The target is a C_GCAxxG_C_C family protein from a Spirochaetales bacterium.

Target sequence: MTDTYIQRVHALRAKKYNCAQAVACTFSEEAGLEEELLFQIMEGFGGGMGGHEATCGALSGAVAIISMLTSKGRIEANTKALTYERVSSLAKGFKEKARSLVCREILGEDDGKILLGCEDCIDEAVILVSEFLAGLKK

Starting nanobody, numbered sequentially along its chain: EVQLVESGGGLVQAGGSLRLSCVASGIISEHDALAWYRQPPGNERDWVATISPLRIFYADSVKGRFTVSRDNAKNTLYLQMNSLEPEDTATYYCWDYNREIWGQGTLVTVSS

All structures and effects on binding described here come from computational prediction, not from laboratory measurement.

Q: What does p.Pro53Lys, in the binder's CDR2, do to the starting design?

A: It is predicted to strengthen binding, and this variant becomes the working design. Pro53 only grazes target Asp120, whereas Lys53 hydrogen-bonds to it through the backbone. Proline has no backbone NH to donate, so the gain may owe more to removing proline than to adding a positive charge.

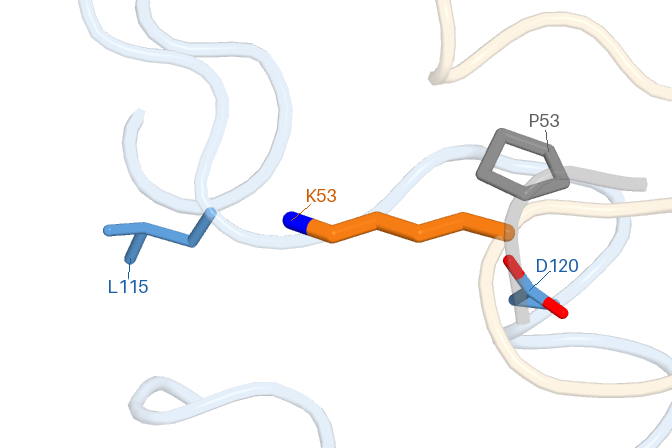
The p.Pro53Lys swap beside target Leu115 and Asp120, with the old side chain gray, the new one orange and target residues blue. These views use one predicted model apiece and draw its polar contacts as dashes; the description keeps to bonds found in a majority of the models.

Q: How does CDR2 respond to p.Leu54Ile + p.Arg55Asn + p.Phe57Gln?

A: The variant is a far poorer predicted binder and is dropped. In the working design, Leu54 rests against target Leu116, Asp120 and Glu124, with a backbone hydrogen bond to Asp120. Binder Arg55 forms a salt bridge with target Glu124, and Phe57 covers target Ile6, His10 and Asp123. After the swaps the binder cannot be placed reliably, and no single swap can be blamed.

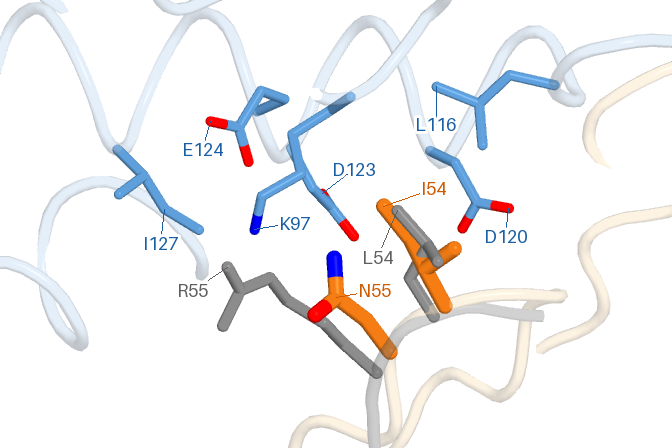
The p.Leu54Ile and p.Arg55Asn swaps, with target Leu116, Asp120, Glu124 and Ile127.

Q: What comes of p.Phe57Pro + p.Trp95Tyr + p.Tyr97Glu, spanning CDR2 and CDR3?

A: The set is predicted to be strongly deleterious and is not kept. Of Phe57's target partners, Pro57 retains only Ile6. Trp95 lies against target Ala14 and Lys16, while Tyr95 merely brushes Arg13 and Ala14. Glu97 hydrogen-bonds to target His10, but loses Tyr97's contacts with target Arg13 and puts a negative charge near target Glu119. Lost packing and repulsion probably both contribute.

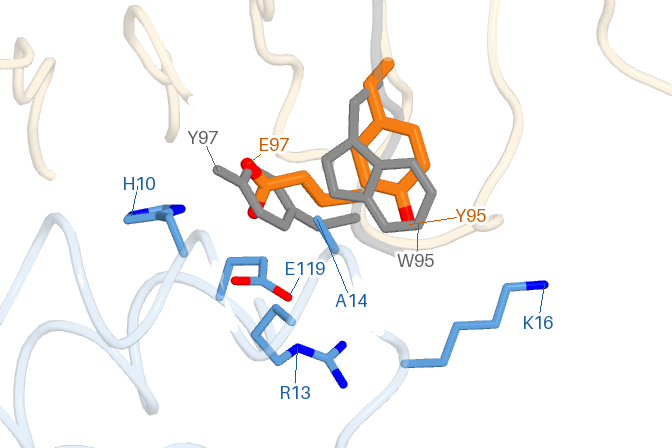
The p.Trp95Tyr and p.Tyr97Glu swaps among target His10, Arg13, Ala14, Lys16 and Glu119.

Q: What happens with p.Leu54Trp in CDR2?

A: It is predicted to weaken binding, so Leu54 stays. The binder adopts a different pose, in which Trp54 meets target Glu53 instead of the patch formed by Leu116, Asp120 and Glu124. The indole ring may be too bulky for the place that leucine occupies.

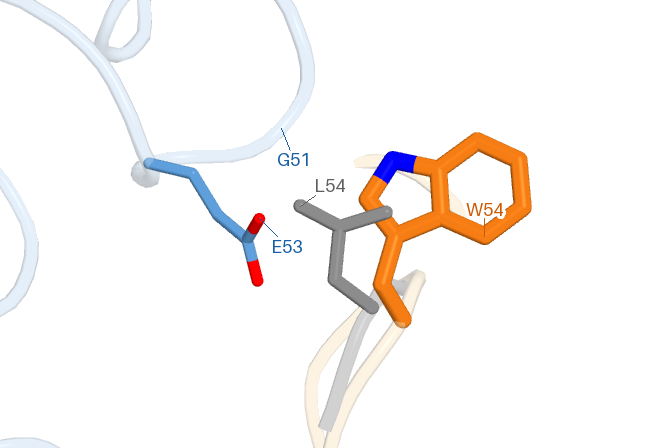
The p.Leu54Trp swap near target Gly51 and Glu53, with the old binder laid onto the new pose.

Q: How does p.Tyr97Arg in CDR3 fare?

A: It is inferior by the score and is set aside. Like tyrosine, Arg97 contacts target His10 and Glu119 and makes a backbone hydrogen bond to Arg13. It adds salt bridges to target Glu119 and Asp123 and a hydrogen bond to His10. However, it no longer packs against target Arg13 and brings a like charge close to it. That cost, perhaps with the penalty for burying a charge, appears to outweigh the new bonds.

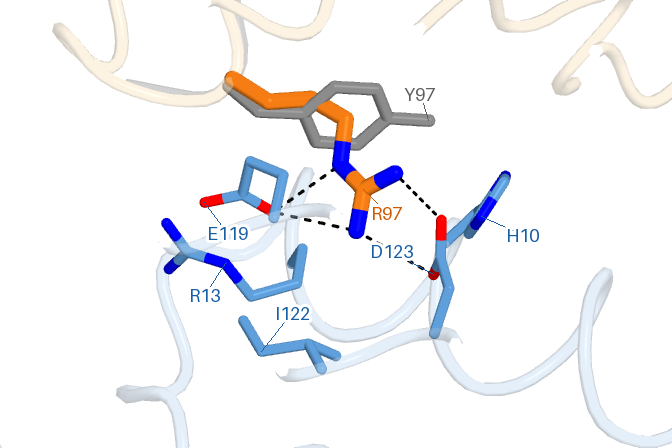
The p.Tyr97Arg swap, with target His10, Arg13, Glu119 and Asp123.

Q: What is the effect of p.Arg55Tyr in CDR2?

A: It is predicted to be neutral, and the working design keeps Arg55. Arginine pairs with target Glu124 and touches Ile127, but sits near the target's positive Lys97. Tyr55 hydrogen-bonds to both Lys97 and Glu124 and lies against target Asp123 and Ile127, while binder Leu54 loses its contact with Glu124. Relief of the repulsion and the new contacts seem roughly to offset the losses.

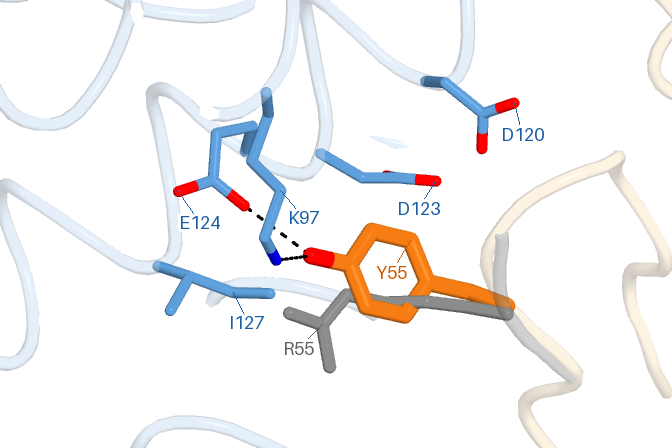
The p.Arg55Tyr swap amid target Lys97, Asp123, Glu124 and Ile127.

Q: What about p.Thr50Ala + p.Leu54Arg + p.Glu100Asp, across CDR2 and CDR3?

A: Together they are predicted to weaken binding greatly, and none is adopted. Beforehand, Thr50 hydrogen-bonds to target His10, Leu54 sits by target Leu116, and Glu100 forms a salt bridge with target Arg13. The swaps remove a hydroxyl, put a charge on a hydrophobic contact and shorten an acid. No dependable pose emerges, so their separate effects cannot be read here.

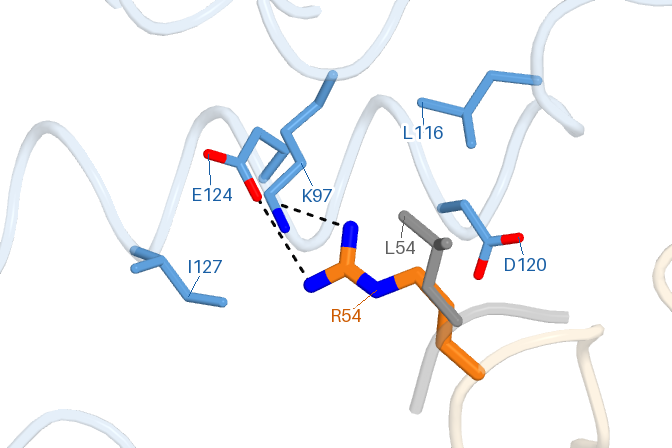
The p.Leu54Arg swap, with target Lys97, Leu116, Asp120 and Glu124.

Q: What does p.Glu100Asp do on its own?

A: It gives a poorer predicted binder, so Glu100 remains in CDR3. Glutamate forms a salt bridge with target Arg13 while lying along Lys16. Aspartate, one methylene shorter, pairs with Lys16 instead, and the binder's framework Trp102 loses its contact with target Ala14. Since the charge is unchanged, reach is probably what matters.

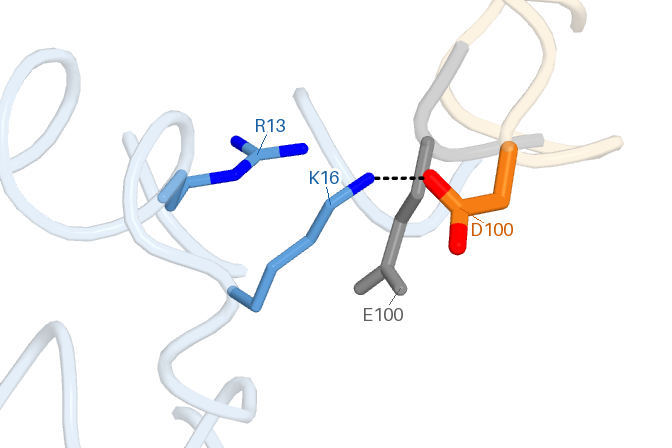
The p.Glu100Asp swap beside target Arg13 and Lys16.

Q: How does p.Leu54Lys compare with the working design?

A: It is far inferior by the score and is discarded. Leucine's packing against target Leu116, Asp120 and Glu124 gives way to a complex too uncertain to interpret. Lysine might seem a natural partner for the two acids, but the result suggests that this site favors a compact hydrophobic shape over a complementary charge.

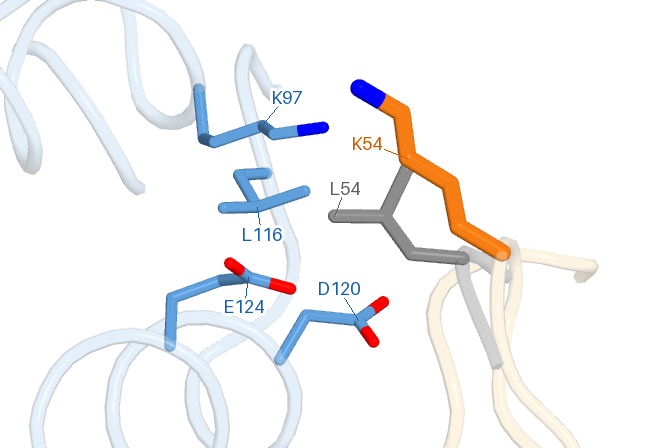
The p.Leu54Lys variant laid onto the earlier design's pose, with target Lys97, Leu116, Asp120 and Glu124.

Q: What does p.His31Tyr change in CDR1?

A: It leaves predicted binding about the same, and His31 is retained. Histidine touches target Ile114, and tyrosine reaches both Ile114 and Leu116 in the same loop. The extra contact brings no clear benefit, perhaps because this loop already has a partner in binder Leu54.

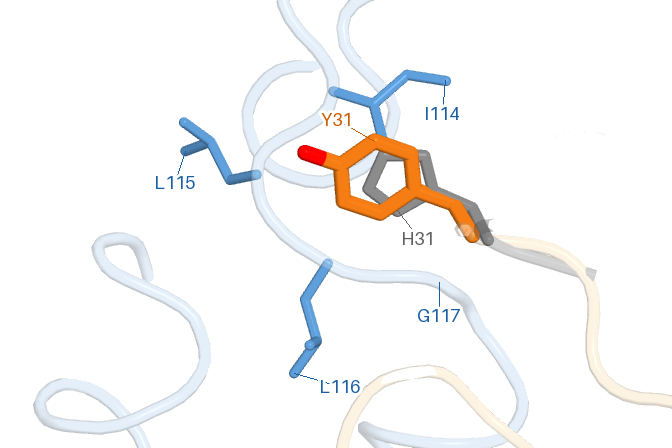
The p.His31Tyr swap along target Ile114, Leu115, Leu116 and Gly117.

Q: Where does p.Leu54Phe lead?

A: It is predicted to be strongly deleterious, and the working design is unchanged. The binder shifts pose, with Phe54 against target Gly51 and Glu53 rather than leucine's patch around Asp120. Taken with the tryptophan variant, this suggests that being hydrophobic is not enough, and that an aromatic ring fits this site poorly.

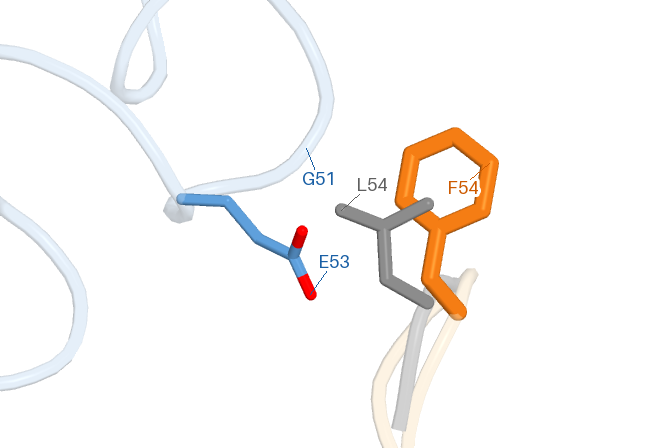
The p.Leu54Phe swap by target Gly51 and Glu53, with the old binder superimposed on the new pose.

Q: What follows from p.Arg55Val?

A: The variant is a much poorer predicted binder and is not carried forward. Arg55 reaches target Glu124 and Ile127, but with valine there is no trustworthy pose from which to read contacts. Since tyrosine is tolerated here, the position probably needs length and a polar tip more than a positive charge, and valine offers neither.

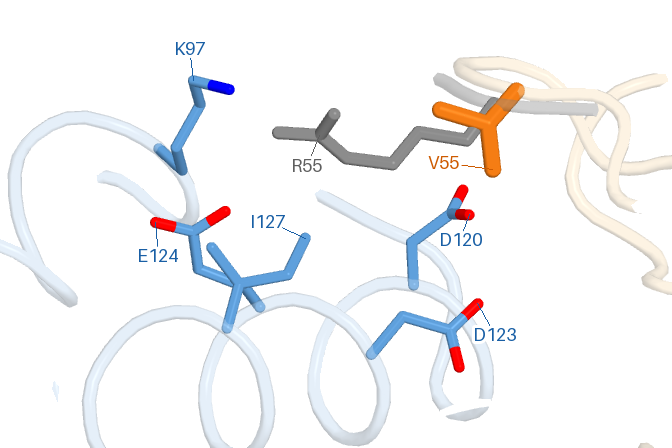
The p.Arg55Val swap, with target Lys97, Asp123, Glu124 and Ile127.

Q: How does p.Ser29Phe + p.His31Gly + p.Lys53Pro, in CDR1 and CDR2, turn out?

A: It is predicted to weaken binding and is left behind. Binder position 29 makes no steady target contact with either side chain. Gly31 gives up histidine's contact with target Ile114, restoring Pro53 removes the backbone hydrogen bond to target Asp120, and binder Leu54 slips off target Leu116. This agrees with the earlier result at position 53, though the other swaps may share the cost.

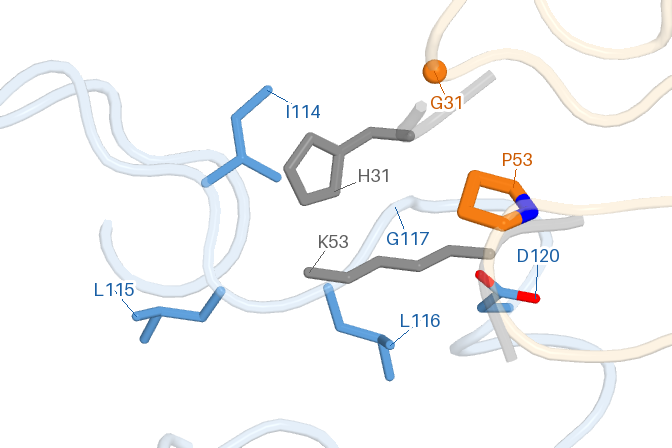
The p.His31Gly and p.Lys53Pro swaps near target Ile114, Leu116 and Asp120.

Q: What comes of p.Thr50Tyr + p.Phe57Met + p.Tyr97His, in CDR2 and CDR3?

A: The combination is predicted to be beneficial and becomes the working design. Tyr50 packs against target His10 without threonine's hydrogen bond. Met57 keeps target Ile6 and exchanges His10 and Asp123 for Gln7. His97 stops packing against target Arg13, but keeps the backbone bond to it and adds a hydrogen bond to target Glu119.

Elsewhere, binder Arg55 gains contact with target Ile6 and a salt bridge to Asp123. Framework Tyr37 loses its hydrogen bond to the backbone of target His10, framework Trp47 stops packing against that histidine, and binder Lys53 loses its bond to target Asp120. With so much rearranged, no single swap can take the credit.

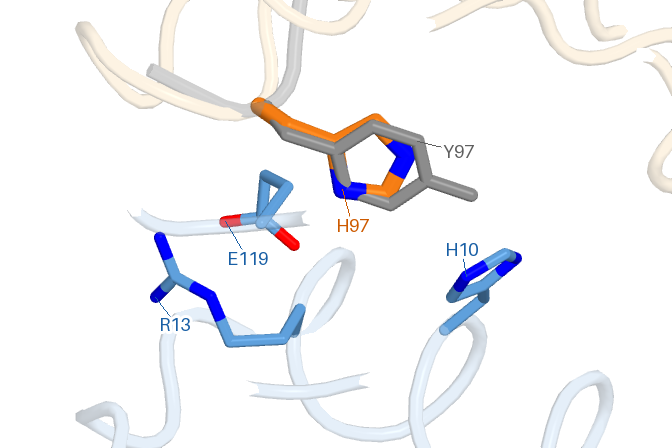
The p.Tyr97His swap among target His10, Arg13 and Glu119.

Q: What does p.His97Phe do in this setting?

A: It is superior by the score and joins the working design. Phe97 gives up histidine's hydrogen bond to target Glu119, but still lies against His10 and Glu119, keeps the backbone bond to Arg13 and restores packing against it. Binder Tyr50 also gains contact with Glu119. An uncharged ring covering these side chains appears to be worth more than the polar bond.

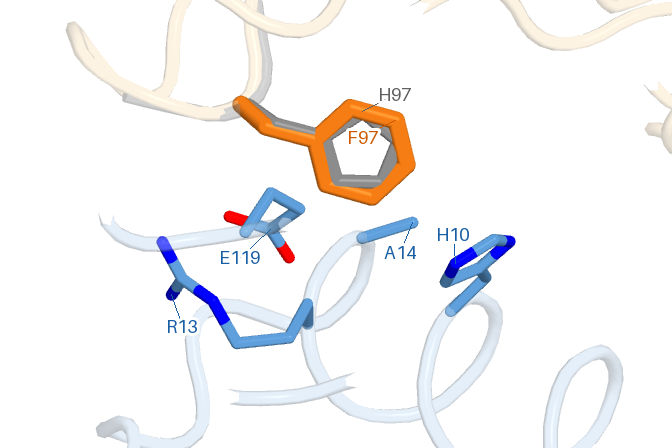
The p.His97Phe swap, with target His10, Arg13, Ala14 and Glu119.

Q: Which design is the best overall?

A: It carries p.Thr50Tyr + p.Pro53Lys + p.Phe57Met + p.Tyr97Phe. It is a far better predicted binder than the starting design, and its interface is modelled with confidence.

Final sequence: EVQLVESGGGLVQAGGSLRLSCVASGIISEHDALAWYRQPPGNERDWVAYISKLRIMYADSVKGRFTVSRDNAKNTLYLQMNSLEPEDTATYYCWDFNREIWGQGTLVTVSS

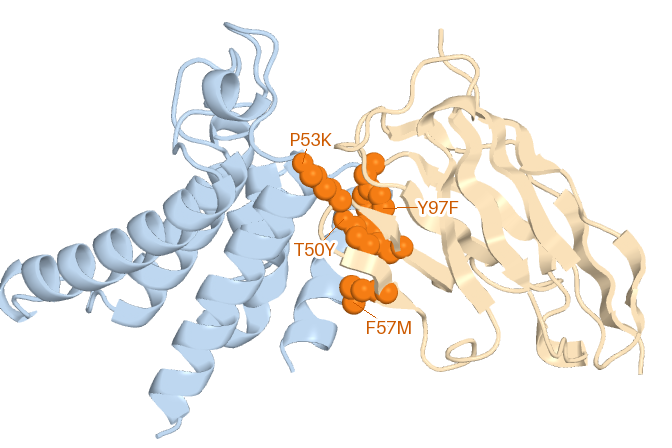
The whole final complex, with the target pale blue, the binder pale orange and the side chains that differ from the start as orange spheres.

Q: What does this target want from a binder?

A: The predictions favor an interface carried by CDR2 and CDR3, set against the target helices bearing His10 and Asp120. In CDR2, they favor Ser52 and the Leu54 backbone bonding to target Asp120, with the leucine side chain against Leu116. Binder position 55 suits a long, polar-tipped residue such as arginine, which ends up paired with target Asp123. Lysine is preferred to proline at 53, although its backbone bond does not persist. Tyr50 over target His10 and Met57 on target Ile6 are supported only as part of a combined change.

In CDR3, the predictions favor an uncharged aromatic at 97, best of all phenylalanine, among target His10, Arg13 and Glu119, and glutamate at 100 to reach Arg13. Binder Trp95 and framework Trp102 cover target Ala14, though neither is tested alone.

They disfavor aromatic rings or lysine at 54, valine at 55, arginine at 97 and aspartate at 100. Although this target surface is rich in charges, shape and reach seem to count for more than extra salt bridges.